Interviewer: The target is the Streptococcus suis UPF0298 protein SSU05_1549: MFEKKNRTCLTVYLHYNRDARKLSQYGDIVYHSKRLQYVLVYMDQELVKATILKLKKERFVKKVVPSYIKELDQNFVGNLWRDEEPSVVG

The starting minibinder is: SDSLREIIEAIAAGKHHDFLEILKELRDTMSRSELFEIFLTMLENILGKPVENEEAAMDIFNKLLAAQ

Computed backbone of the complex, before any changes:
């Protein structure tokens, strides 16, 4: 079965940037802000609750914030691409 | 609107020049809706609050993709 599951992002704030690599066991690390000391970890929606509970117990984790983006309208995103200006070669 | 200005100021004021780099790296492996979620999450982390005007954020997101 090759169907894509619903996935979402957790924001994991760290006490130290060096600990970011420890998050790879929980999902796909898609971004690490060294200045703001957070990591975006992407995972199946089904795993979010359990992962939050595990991360809240970790001493290297400062704070965990789930995504507030509940639903993206796929048609809305595609429509905005349709409204893109024609390409012009200068 | 205040939300559009906040987004532009967040991009301009921060050291977040890597929005374009992240979009380039992930473009081939993620859907556009997933990329937009990442973009919004990055903006929310810069702003310290949820993005209120998603339409304004989408306009900027589309412009960044077109710049590639």

How does it sit on the target?

Designer: It has no reliably predicted placement. All structures and binding effects here are computed from a model's view of the interface, not measured.

Interviewer: Is the binder's L40Y+T41N+N45V+M58R variant going to bind worse?

Designer: No, about equally, by prediction. Three mutations sit in helix 2 and M58R in helix 3. Neither design docks convincingly, so there are no contacts to interpret, and the start remains the running best.

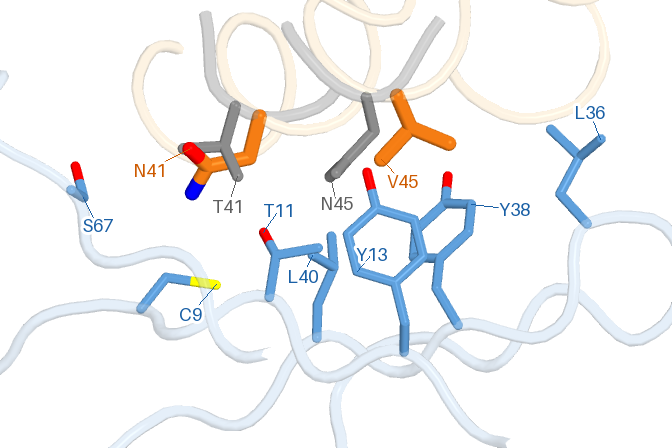
N45V and T41N near target Y13, Y38 and S67, with old side chains gray, new ones orange and target residues blue. Only one of the repeated predictions is pictured each time, with dashes for its possible hydrogen bonds; the text goes by what most predictions agree on, which may be fewer bonds.

Interviewer: Classify binding with L40Y+T41N+I46E: increased, decreased or unchanged?

Designer: Predicted to increase, making this the running best. Helix 2 now settles onto the target. Binder Y40 lies against target Y68, I69 and L72, while binder N41 hydrogen-bonds to target S67. Binder E46 forms a salt bridge with target R35 and a hydrogen bond with target Y38, which isoleucine's side chain cannot do. That may be decisive, though this candidate also differs from the previous one by lacking N45V and M58R.

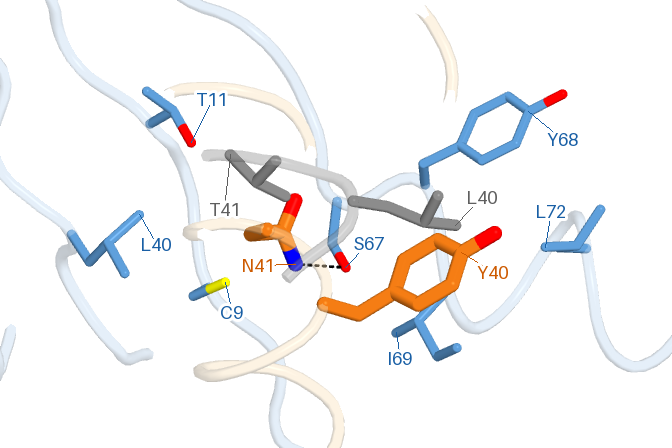
T41N and L40Y beside target C9, S67, Y68, I69 and L72.

Interviewer: What happens to binding with I22V+N41P+N45V+E54V?

Designer: It is predicted to fall. Binder P41 loses the hydrogen bond to target S67, and binder V45 loses those to target T11 and Y13. Neither side chain can replace asparagine's polar amide, and proline may also strain helix 2.

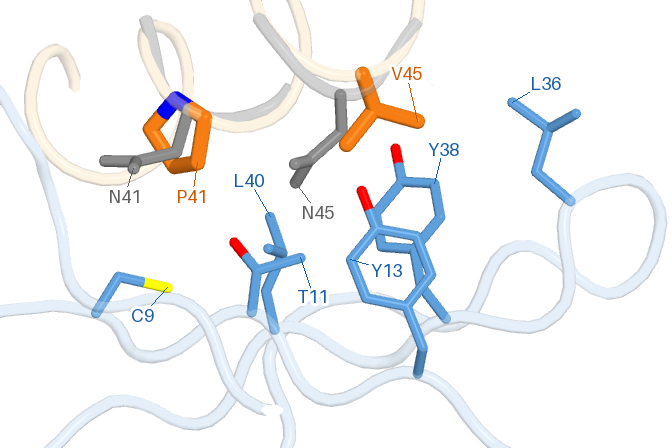
N41P and N45V with target C9, T11, Y13 and L40.

Interviewer: Is D18E+N41T+N45V+E54L expected to enhance or reduce affinity?

Designer: Expected to reduce it. Binder E18 keeps the hydrogen bond to target Y31, but replacing both asparagines removes those to target S67, T11 and Y13. Binder L54 adds hydrophobic contact with target F76 and L80, apparently without compensating.

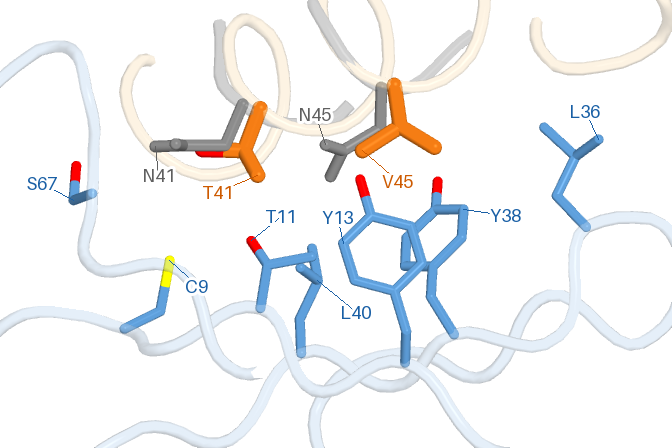
N41T and N45V with target Y13, Y38, L40 and S67.

Interviewer: Would I22V+N41T+N45P+E54R strengthen the binder's grip?

Designer: No, the modelled grip weakens. Binder R54 gains a salt bridge to target D73, but binder T41 only grazes the target, and binder P45 makes no hydrogen bonds to it. The losses along helix 2 may outweigh the new charge pair.

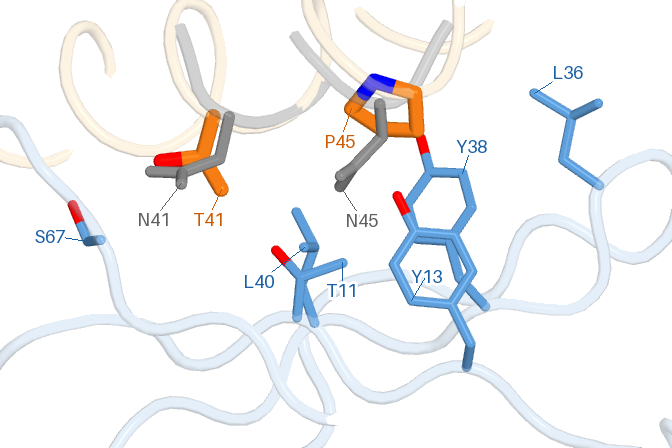
N41T and N45P near target T11, Y13, Y38 and S67.

Interviewer: Quick check on L20F+M30Y+M58R: gain, loss or wash?

Designer: A predicted wash, so nothing carries forward. In the binder's loop, Y30 reaches target V30 as well as Y42, while binder R58 meets target W81 and binder F20 stays out of contact. Binder D18, L26 and Y40 each lose some packing, perhaps cancelling the gains.

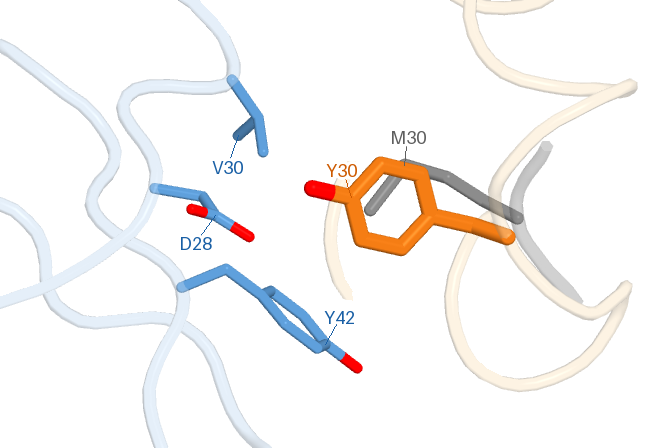
M30Y beside target D28, V30 and Y42.

Interviewer: Is the D18E+N41T+E46I variant going to bind worse?

Designer: Yes, far worse in the prediction, with no dependable placement left. It removes both the carboxylate paired with target R35 and the amide bonded to target S67. An earlier candidate still docks with D18E and N41T, which casts suspicion on E46I without isolating it.

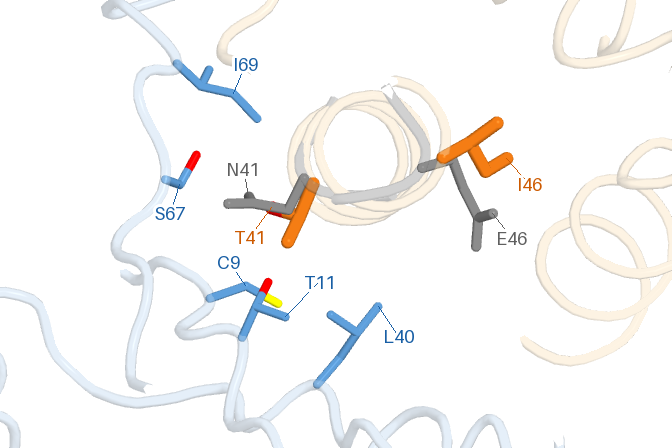
N41T and E46I with target C9, T11, L40 and S67.

Interviewer: What happens with M30K+N41T+K49R?

Designer: Predicted binding goes down, and the docking becomes uncertain. Lysine puts a charge where binder M30 rests on target Y42, and the asparagine bonded to target S67 is gone. Either could matter more than changing binder K49, a loop residue with no stable partner.

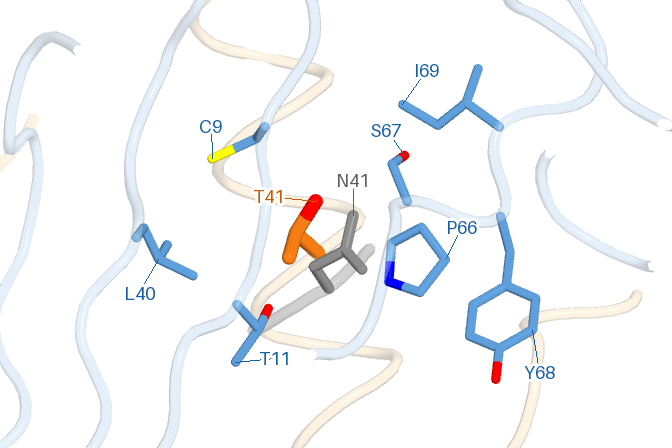
N41T amid target C9, L40, P66 and S67.

Interviewer: Should D18L+Y40I+N45L enhance or reduce affinity?

Designer: It is expected to reduce it sharply. The model can no longer place the binder with confidence. The leucines cannot supply the hydrogen bonds to target Y31, T11 and Y13, and isoleucine removes the ring lying against target Y68, I69 and L72. Their shares of the loss cannot be separated.

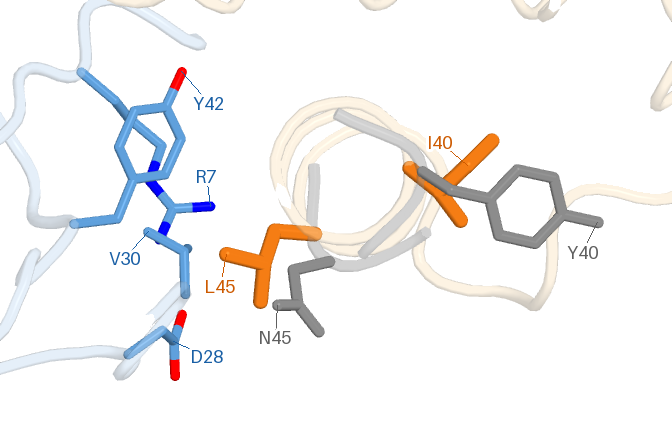
N45L and Y40I, with target R7, D28, V30 and Y42 drawn.

Interviewer: Would K15M+I22V+M30Y+E44N strengthen the grip?

Designer: Yes, greatly in the model, and it becomes the running best. Where binder M30 meets only target Y42, tyrosine also covers target R7 and V30 and hydrogen-bonds to target D28. A ring with a polar tip suits that mixed patch. Binder N44 and P50 settle against target Y68, binder V22 keeps touching target Y31, and binder M15 has no lasting contact. M30Y also appears in the earlier wash, without that hydrogen bond, so any benefit seems to depend on its companions.

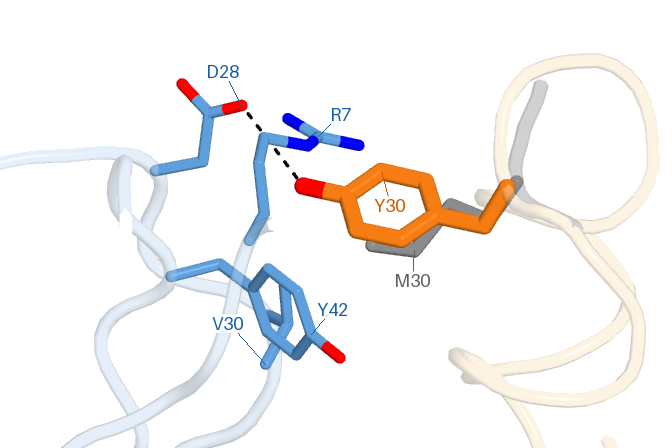
M30Y with target R7, D28, V30 and Y42.

Interviewer: Y30E+E37D+M42V+P50I: gain, loss or wash?

Designer: A large predicted loss. Binder E30 forms a salt bridge with target R7 but gives up target V30 and D28. In helix 2, the shorter D37 no longer reaches target Y42 or C9. Binder V42 and I50 add packing, so the lost ring and shorter reach are plausible causes.

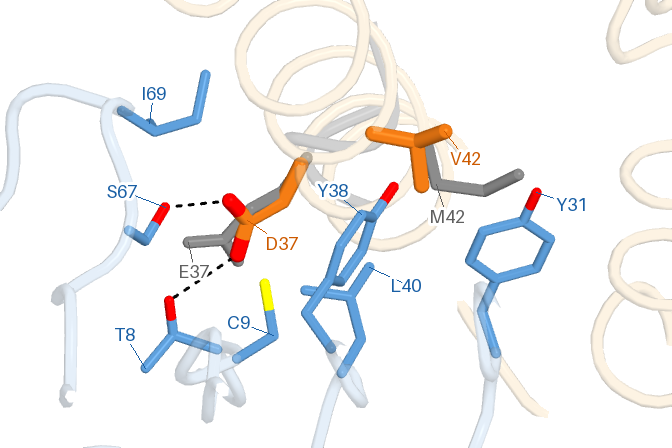
E37D and M42V near target T8, Y31, L40 and S67.

Interviewer: Will A12V+D18E+F19L+N45A bind worse?

Designer: Yes, it is predicted to. Binder A45 retains contact with target Y38 but cannot hydrogen-bond to target T11 and Y13. In helix 1, E18 still holds target Y31, while binder positions 12 and 19 stay off the interface. Binder Y30 also loses its bond to target D28, so the alanine need not be responsible.

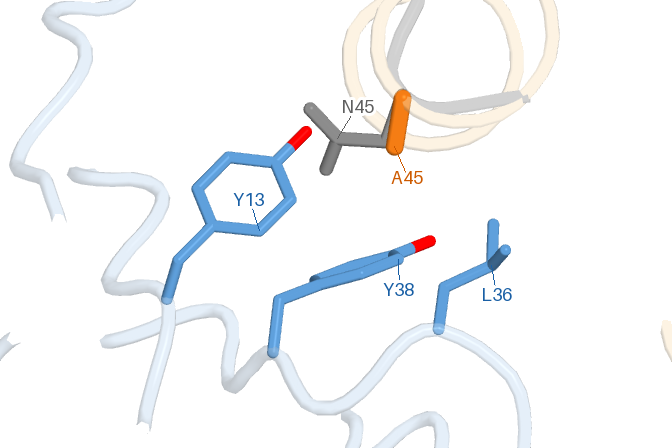
N45A beside target Y13, L36 and Y38.

Interviewer: How would you classify binding with D18E+E52S+E54V?

Designer: Decreased, as computed. Binder E18 preserves its contacts, binder S52 has no steady ones, and binder V54 trades a glancing touch on target I69 for packing on target F76. Meanwhile binder Y40, N41 and N44 let go of target Y68, though that alone may not explain the drop.

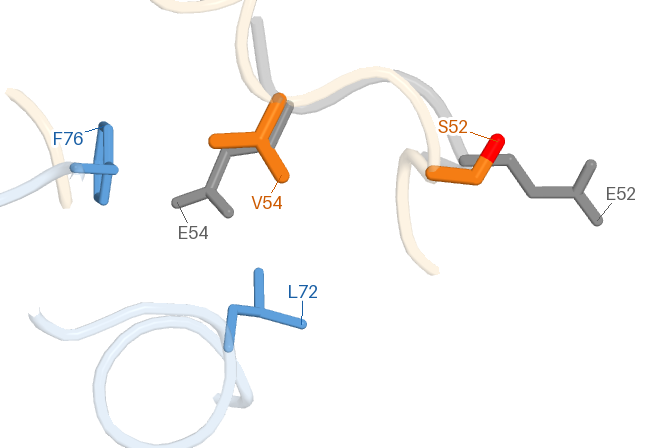
E54V and E52S with target L72 and F76.

Interviewer: What happens to binding with N41Q+N44Y+E46W+E55Y?

Designer: It is predicted to stay put, and the running best stands. Binder Q41 hydrogen-bonds to target T11 instead of S67, and binder W46 replaces the salt bridge with packing on target R35 and L36. Binder Y44 only brushes target Y13, while binder Y55 engages target D73 and F76. These exchanges may balance, suggesting the salt bridge is replaceable.

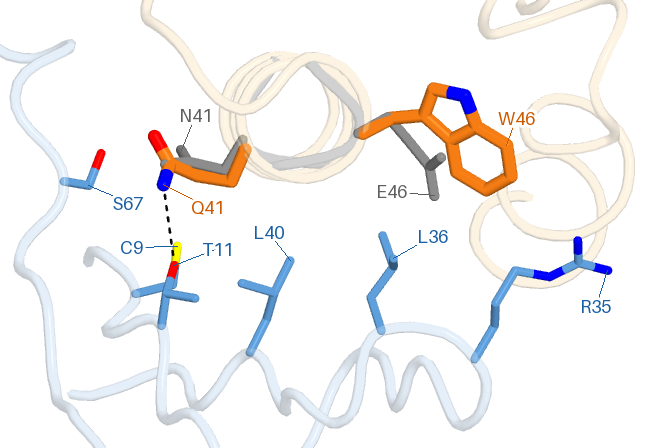
N41Q and E46W near target T11, R35, L36 and S67.

Interviewer: Is S3E+I7A+N45P+E55D expected to enhance or reduce affinity?

Designer: Expected to reduce it greatly. Binder P45 drops the hydrogen bonds to target T11 and Y13 and may distort helix 2. Binder D55 gains a salt bridge to target R82, evidently no rescue. Binder positions 3 and 7 lie outside the interface, though trimming isoleucine could loosen the binder's own fold.

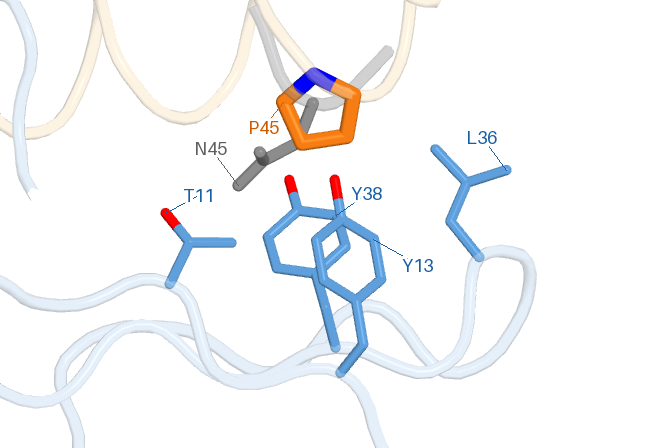
N45P with target T11, Y13, L36 and Y38.

Interviewer: Would T29S+N45A+E54V+M58R tighten the grip?

Designer: Yes, slightly, by prediction, so it becomes the running best. The contacts do not explain why. Binder S29 still just skims target R7, binder V54 and R58 have no regular partners, and several contacts with target Y68 disappear. Binder A45 keeps only target Y38. Alanine favors helices, which might help, but N45A also appears in a losing candidate.

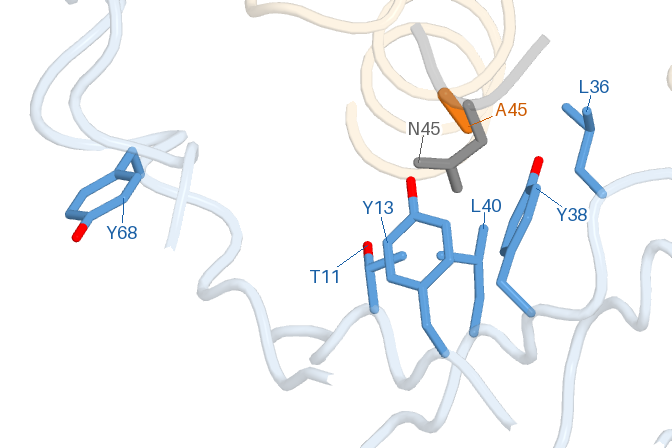
N45A near target T11, Y13 and Y38.

Interviewer: Quick check on D18Y+S29L+E34Y+E52F: gain, loss or wash?

Designer: A heavy predicted loss, with the binder shifting position. Binder Y18 loses the hydrogen bond to target Y31, and binder Y34 reduces a salt bridge with target R7 to a hydrogen bond. Binder Y30 also leaves target R7, D28 and V30. The acids at binder positions 18 and 34 may help set the alignment, and new packing by binder F52 appears not to make up for them.

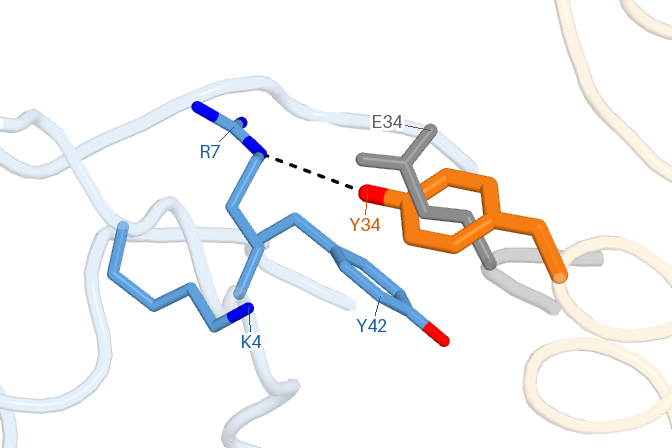
E34Y beside target K4, R7 and Y42.

Interviewer: Is V22I+M42Y+A45V+V54W going to bind worse?

Designer: Yes, far worse in the model. Every side chain grows, and the binder moves. Binder I22 and Y42 both still meet target Y31, but binder D18 loses it, possibly through crowding. Binder V45 adds target T11 and Y13, and binder W54 reaches target L72, F76 and L80, so extra packing does not guarantee improvement.

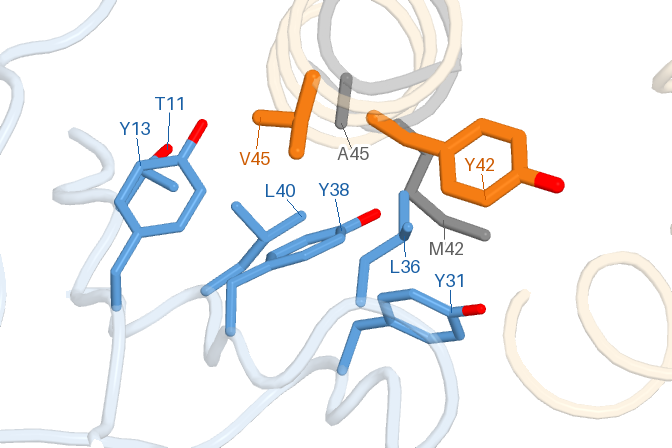
A45V and M42Y with target T11, Y13, Y31 and Y38.

Interviewer: Which design comes out best overall?

Designer: The one combining L40Y+T41N+I46E, K15M+I22V+M30Y+E44N and T29S+N45A+E54V+M58R: SDSLREIIEAIAAGMHHDFLEVLKELRDSYSRSELFEIFYNMLNAELGKPVENVEAARDIFNKLLAAQ

It is predicted to bind far better than the start, through a confidently modelled interface mainly on the target's strands and nearby loops.

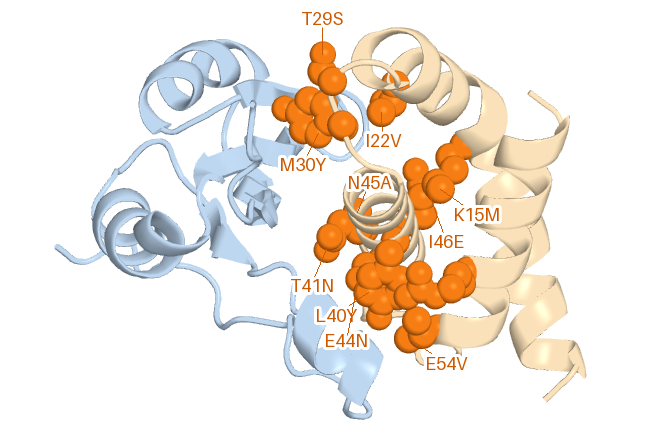
The final complex, with the target pale blue, the binder pale orange and side chains that differ from the start as orange spheres.

Interviewer: What does this target want from a binder?

Designer: The predictions favor a helix 2 with well-placed polar groups: E34 for target R7, E46 for target R35, the long E37 for target T8, Y42 and S67, and an amide at 41, here bonded to target S67. They favor tyrosine at binder loop position 30, spanning target R7, D28, V30 and Y42.

Moderate hydrophobic side chains supply the packing: binder L26 and I38 on target V30, binder A45 on target Y38, and binder V22 and M42 on target Y31, which also hydrogen-bonds to binder D18.

They disfavor candidates with proline in helix 2, threonine at binder position 41, extra bulk around target Y31, or shortened or missing interface acids, although tryptophan at 46 is tolerated in one combination. Because the mutations come in groups, each preference remains an inference.